Mutating a minibinder against a Bacteroidota IS200/IS605 family transposase

Target sequence: MAQSLAQVYLHSIFSTKYRQNLITPEVEAPLYGYIGGVIKNIGGTPLEINGMPDHIHILSTLPRTITIAKYLEEIKKSSSKWIKTQGAPFENFAWQGGYATFSVSSSKVEVVAKYIRNQKEHHKRLTFQQEVIKFLEEYNVEYNEQYLWD

Starting binder, 74 residues: MKSELYIEDNNIILVIYKDGEEIFRFDYDRKTKILLVKSKYGYAEINLGEDIDEDELYEFLDEFRKEVYEYYER

Every structure and outcome here is a computational prediction, not a measurement.

Candidate 1. The binder's mutations are isoleucine 34 to leucine, tyrosine 43 to tryptophan and glutamate 45 to aspartate. Ile34 grazes the target, Tyr43 pairs backbones with target Ser103, and Glu45 contacts target Ile68 and hydrogen-bonds to Tyr99. The candidate scores level with the start, which is kept. Trp43 adds target Leu10 and Ile68, while Asp45 retains only a backbone bond to target Thr101. Gain and loss may cancel.

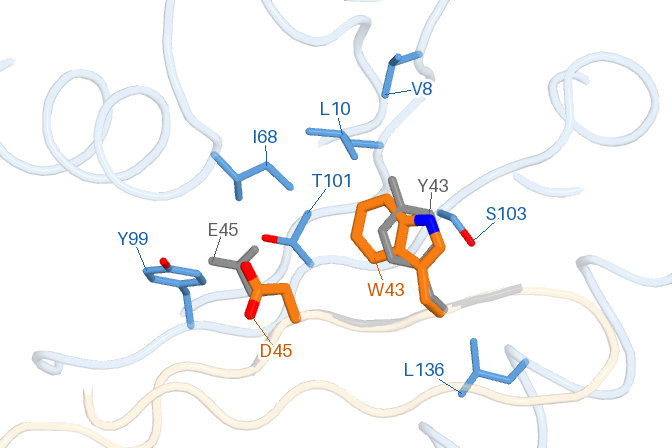
Tyrosine 43 to tryptophan and glutamate 45 to aspartate near target Leu10, Ile68 and Tyr99, with old side chains gray, new ones orange and target residues blue. Here and below, any dashes link polar atoms that lie close in one sampled model; the text follows the consensus of the predictions, so the two can differ.

Candidate 2. Leucine 36 to tyrosine is paired with serine 39 to threonine. Leu36 has no steady target contact, and Ser39 skims target Leu136 and Glu137. This scores below the start and is dropped. No reliable binding arrangement emerges, so the contacts offer no explanation.

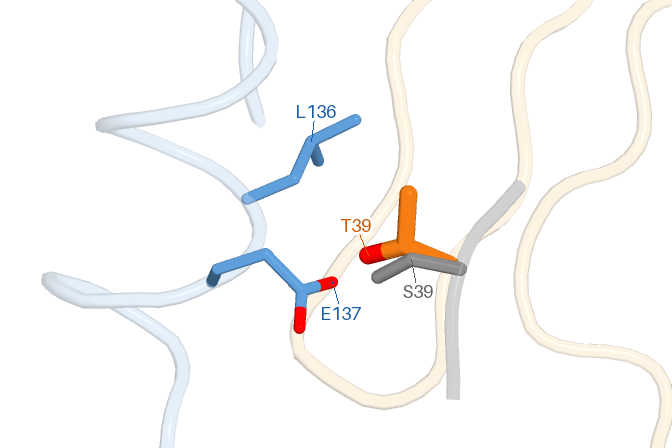
Serine 39 to threonine, overlaid on the earlier pose, beside target Leu136 and Glu137.

Candidate 3. The mutations are asparagine 47 to tryptophan, on the binder's fifth strand, and phenylalanine 60 to isoleucine, on its helix. Asn47 lies against target Gly98 and pairs backbones with Tyr99; Phe60 contacts target Phe128 and Gln129. The score is about unchanged, and the start stays. Trp47 keeps the pairing and adds target Gly97, while Ile60 only brushes Gln129, possibly an even trade.

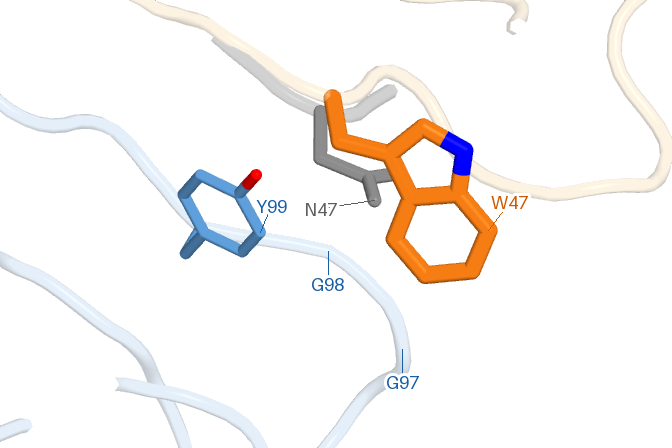
Asparagine 47 to tryptophan beside target Gly97, Gly98 and Tyr99.

Candidate 4. Tyrosine 41 to asparagine comes with tyrosine 43 to phenylalanine. Tyr41, in a loop, rests on target Glu137, Asn140 and Val141, and Tyr43 on target Ser103. Scoring above the start, this becomes the best design so far. Asn41 forms a backbone hydrogen bond with Val141. Phe43 keeps its bonds to Ser103 and adds target Ile68 and Leu148, nonpolar neighbors that may suit a ring without a hydroxyl. Either mutation could be responsible.

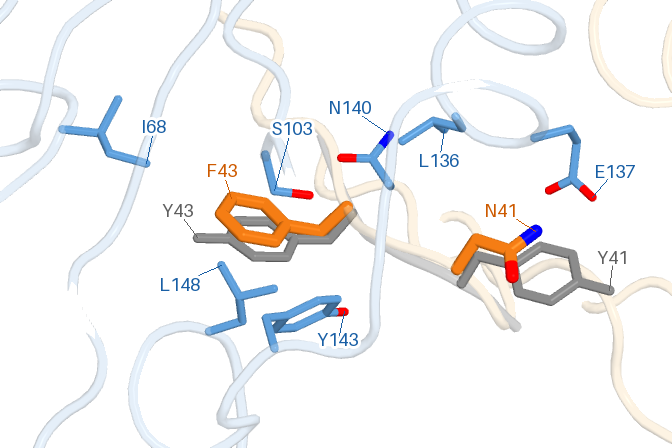
Tyrosine 43 to phenylalanine and tyrosine 41 to asparagine among target Ile68, Ser103, Asn140 and Leu148.

Candidate 5. The only mutation is glutamate 45 to leucine. Glu45 lies against target Ile68 and Tyr99, hydrogen-bonds to the latter and pairs backbones with Thr101. The candidate scores far below the best design so far and is discarded. It has no dependable docked structure. Since aspartate was tolerated in candidate 1 without the Tyr99 bond, acidic or polar character may matter more than that particular bond.

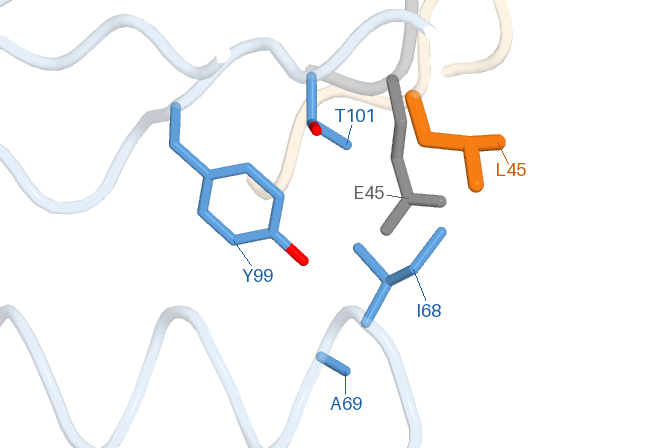
Glutamate 45 to leucine near target Ile68, Tyr99 and Thr101.

Candidate 6. This combines leucine 36 to glutamate with lysine 40 to methionine. Leu36 now contacts target Trp149, while Lys40 has no lasting partner on the target. The pair scores far below the best design so far and is not kept. The prediction cannot place the binder with confidence. Both replacements of Leu36 accompany declines, so an aliphatic side chain may be preferred there, though neither was tested alone.

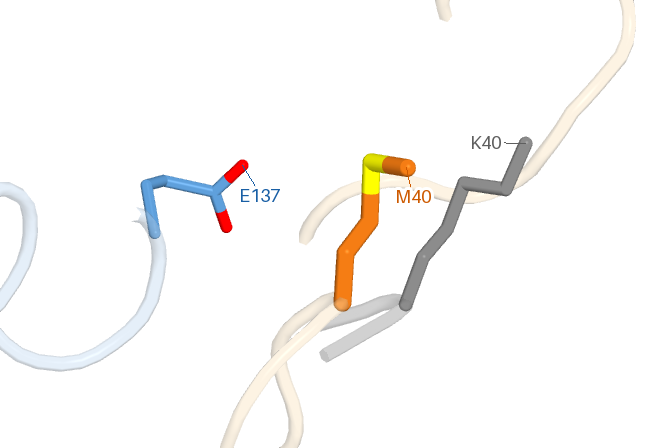
Lysine 40 to methionine, overlaid on the earlier pose, near target Glu137.

Candidate 7. Lysine 38 to alanine joins isoleucine 46 to phenylalanine. Lys38 leans on target Trp149, and Ile46 sits against target Ala100 and Phe128. The score falls far below the best design so far, which stands. With no trustworthy pose, the cause is uncertain: a phenyl ring may crowd the space at 46, or shortening Lys38 may remove useful packing.

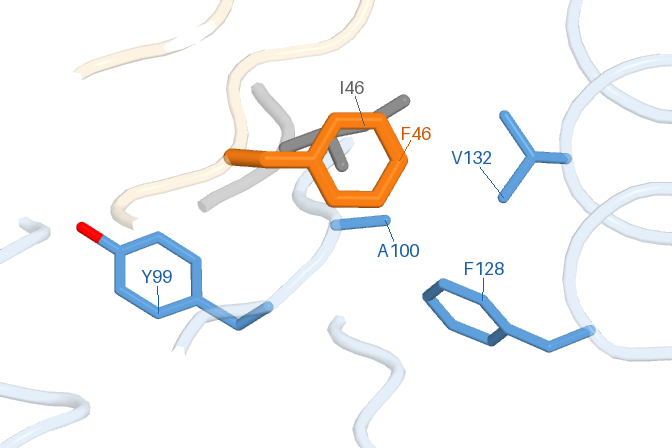
Isoleucine 46 to phenylalanine among target Ala100, Phe128 and Val132.

Candidate 8. The mutations are alanine 44 to glycine, isoleucine 46 to alanine and leucine 48 to valine. Ala44 contacts target Phe102 and Leu136, Ile46 meets Ala100 and Phe128, and Leu48 grazes Gly97 and Gly98. This scores far below the best design so far and is set aside. No convincing complex is predicted. Shrinking these side chains plausibly removes hydrophobic packing, and glycine may also loosen the strand.

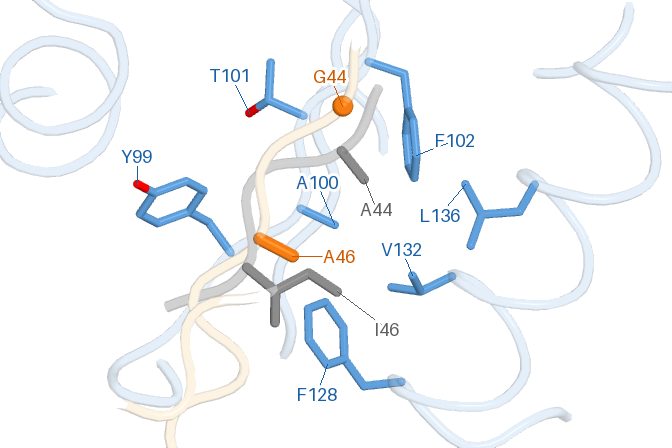
Isoleucine 46 to alanine and alanine 44 to glycine facing target Ala100, Phe102, Phe128 and Leu136.

Candidate 9. Here the binder takes phenylalanine 24 to tyrosine, glutamate 67 to alanine and tyrosine 71 to arginine. Phe24 and Tyr71 both contact Ile133 and Glu137 on the target's helix, Tyr71 hydrogen-bonds to target Glu138, and Glu67 to target Gln130. The candidate scores above the best design so far and replaces it. Tyr24 adds a hydrogen bond to Glu137, Arg71 forms a salt bridge with Glu138, and Ala67 rests on Gln130 and Ile133. The binder's Glu70 now hydrogen-bonds to Gln130. A donor and a positive charge probably suit this acidic patch, though the mutations' shares cannot be separated.

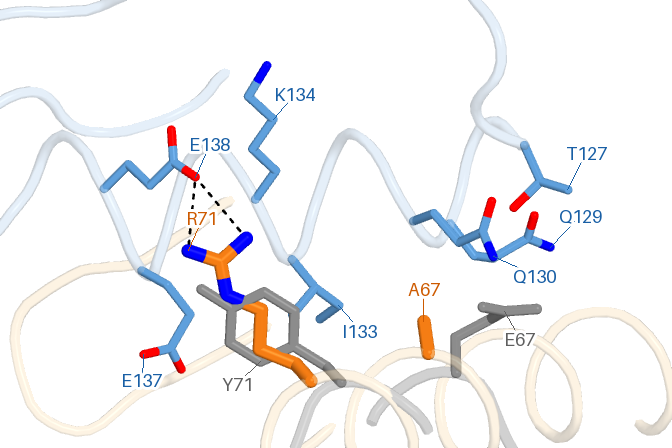
Tyrosine 71 to arginine and glutamate 67 to alanine along target Gln130, Ile133, Glu137 and Glu138.

Candidate 10. Leucine 48 to methionine accompanies phenylalanine 60 to leucine. Leu48 skims target Gly97 and Gly98; Phe60 contacts target Phe128 and Gln129, with a backbone hydrogen bond to the latter. This scores above the best design so far, and both mutations carry forward. Met48 only brushes Gly97, and Leu60 only Gln129. The thinner contacts do not explain the gain.

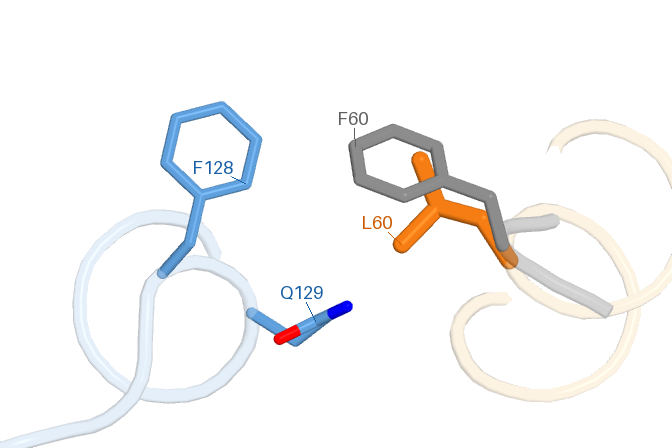
Phenylalanine 60 to leucine beside target Phe128 and Gln129.

Candidate 11. The mutations are phenylalanine 43 to leucine and asparagine 47 to serine. Phe43 contacts target Leu10, Ile68 and Ser103, and Asn47 target Gly98 and Tyr99. The result scores below the best design so far and is dropped. Ser47 preserves its predecessor's contacts. Leu43 keeps the backbone bonds but trades Leu10 and Ile68 for target Tyr143 and Leu148, and the binder's Asn41 leaves target Asn140. An aromatic ring may fit better at 43.

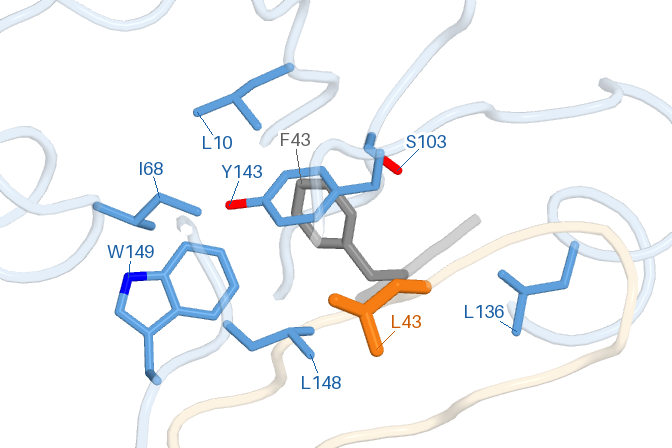
Phenylalanine 43 to leucine among target Leu10, Ile68, Ser103, Tyr143 and Leu148.

Candidate 12. Isoleucine 46 to phenylalanine is combined with asparagine 47 to isoleucine. Ile46 nestles against target Ala100, Phe128 and Val132, while Asn47 pairs backbones with target Tyr99. Scoring far below the best design so far, the pair is discarded. Phe46 adds Tyr99, but the binder shifts, Ile47 loses the pairing, and Phe43 loses its bonds to target Ser103. New salt bridges to target Lys17 and Arg19 do not compensate. As in candidate 7, bulk at 46 is a suspect, perhaps prying the strands apart.

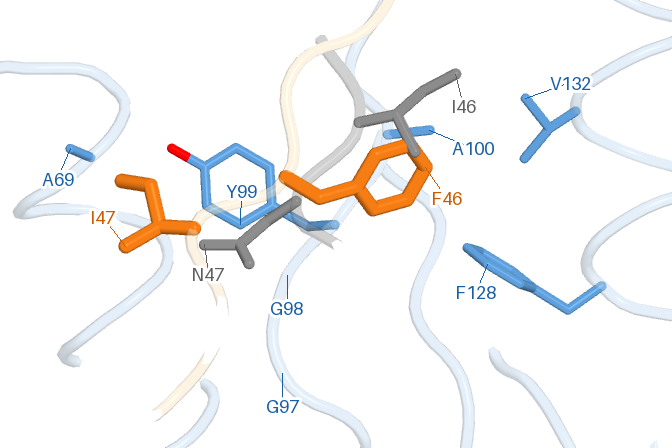
Isoleucine 46 to phenylalanine and asparagine 47 to isoleucine near target Tyr99, Ala100, Phe128 and Val132.

Candidate 13. This tests glycine 42 to glutamine with alanine 44 to leucine. Gly42 lightly touches target Ser103, Leu136 and Asn140, and Ala44 sits against target Phe102 and Leu136. It scores far below the best design so far, which is retained. The binder moves, Leu44 keeps only Phe102, and Phe43 loses its backbone pairing with Ser103. Gln42 merely grazes Leu136 and Asn140. Close strand pairing probably leaves little room for larger side chains here.

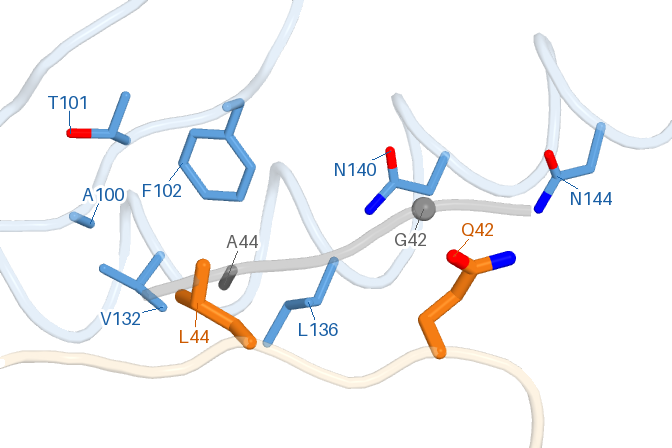
Alanine 44 to leucine and glycine 42 to glutamine near target Phe102, Leu136 and Asn140.

Candidate 14. Asparagine 47 to phenylalanine comes with aspartate 51 to threonine. Asn47 contacts target Gly98 and Tyr99; Asp51, in a loop, has no steady target contact. The score lands below the best design so far, and neither mutation is kept. Phe47 holds the backbone pairing and adds target Gly97, Thr51 remains unengaged, and Phe43 loses target Leu10. Tryptophan made the same contacts at 47 in candidate 3 without a decline, so the cause is unclear.

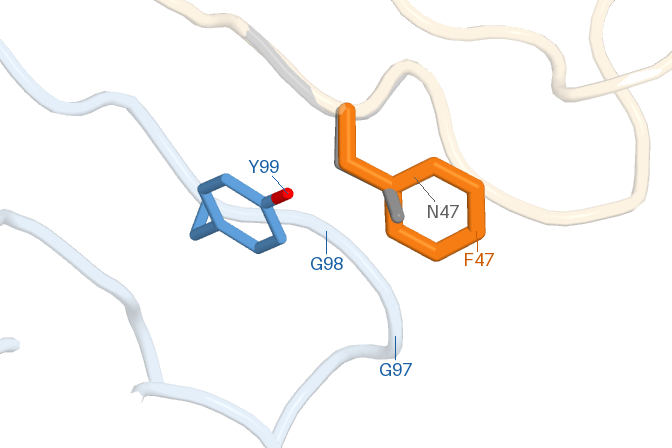
Asparagine 47 to phenylalanine beside target Gly97, Gly98 and Tyr99.

Candidate 15. The mutations are phenylalanine 43 to histidine and glutamate 45 to glycine. Phe43 contacts target Leu10, Ile68 and Ser103, and Glu45 engages target Ile68, Tyr99 and Thr101. This scores far below the best design so far and is abandoned. In a shifted pose, His43 contacts only target Glu145, and Gly45 retains just the Thr101 backbone bond. A polar ring at 43 and a flexible glycine at 45 could each undermine the strand pairing.

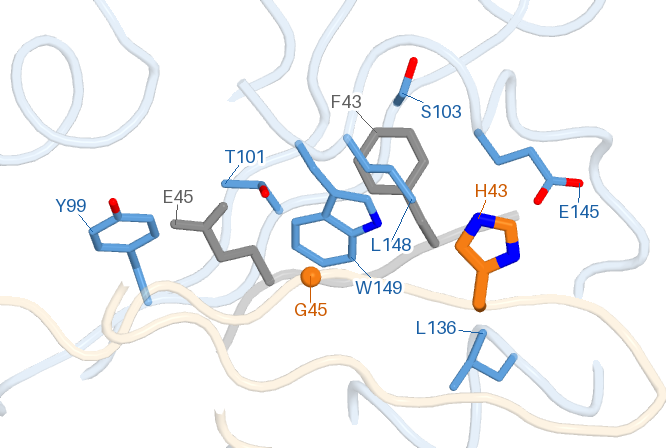
Phenylalanine 43 to histidine and glutamate 45 to glycine near target Tyr99, Thr101, Ser103 and Glu145.

Candidate 16. The single mutation is aspartate 55 to glutamate, at a helix position with no steady target contact. It scores above the best design so far and takes its place. Glu55 also stays clear of the target, although the binder's Ser39 now contacts target Leu136, and Ala67 reaches target Gln129. Glutamate favors helices more than aspartate does, so the benefit may be indirect.

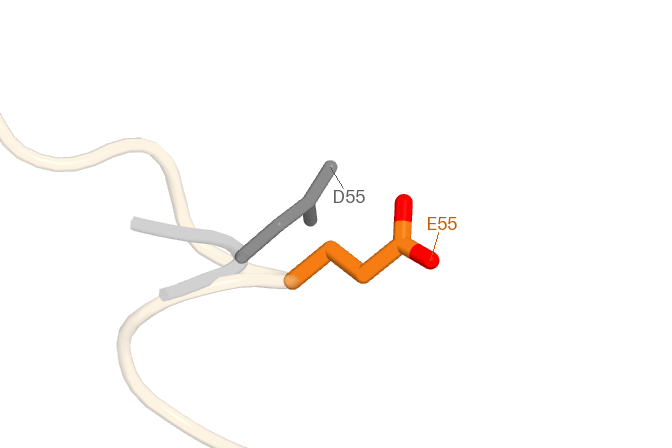
Aspartate 55 to glutamate, with no target residue close enough to draw.

Candidate 17. Phenylalanine 43 to methionine is paired with glutamate 70 to phenylalanine. Phe43 contacts target Leu10 and pairs backbones with Ser103, and Glu70 hydrogen-bonds to target Gln130. The candidate scores far below the best design so far and is dropped. Met43 loses the Ser103 bonds and only skims target Phe102 and Leu136, while Phe70 brushes Gln130 without bonding. Losing the ring at 43, the polar group at 70, or both may account for this.

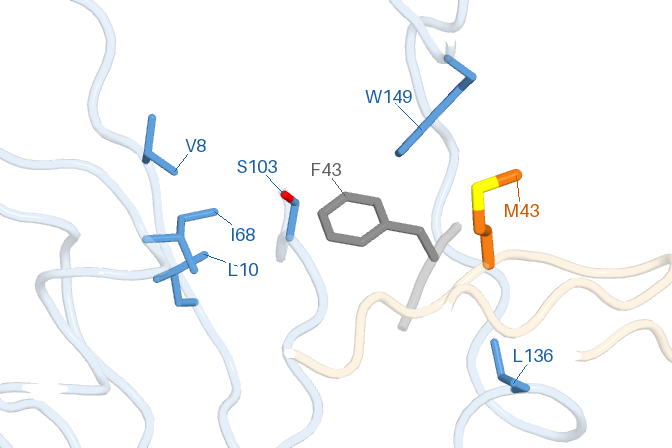
Phenylalanine 43 to methionine among target Leu10, Ile68, Ser103 and Leu136.

The best design overall is candidate 16, which scores far above the start and has a confidently predicted interface. It carries Tyr24, Asn41, Phe43, Met48, Glu55, Leu60, Ala67 and Arg71.

Final binder: MKSELYIEDNNIILVIYKDGEEIYRFDYDRKTKILLVKSKNGFAEINMGEDIDEEELYELLDEFRKAVYERYER

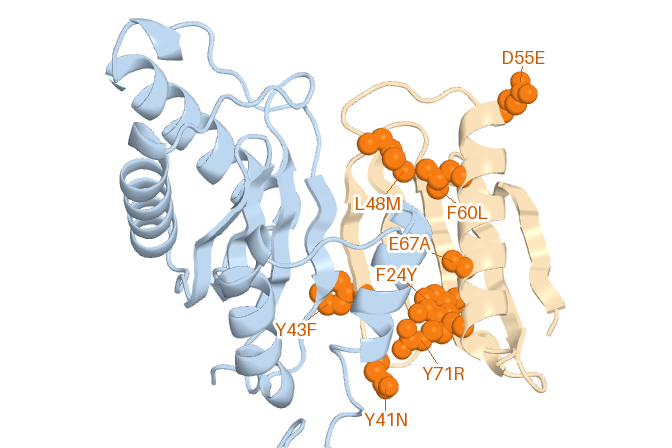
The final complex, with the target pale blue, the binder pale orange and side chains that differ from the start as orange spheres.

The predictions favor a binder whose strand at 43 to 47 pairs backbones with target Ser103, Thr101 and Tyr99. Along it, they favor a large aromatic at 43, with phenylalanine retained, a small alanine at 44 against target Phe102 and Leu136, an acidic residue at 45, and isoleucine at 46 against target Ala100, Phe128 and Val132. Position 47 keeps its backbone bond with several side chains, but no candidate replacing asparagine scores higher.

Against the target's helix, the favored binder covers Ile133 with nonpolar surface from Phe26, Phe64 and Val68. It offers hydrogen bonds from Tyr24 and Tyr72 to target Glu137, a positive Arg71 to target Glu138, and a polar Glu70 to target Gln130.

The predictions disfavor leucine at 45 and, less certainly because these come in combination, glycine in the pairing strand, added bulk at 42, 44 or 46, alanine at 46, replacement of Leu36, and leucine, methionine or histidine at 43. Extra contacts do not appear to help when they cost the strand pairing.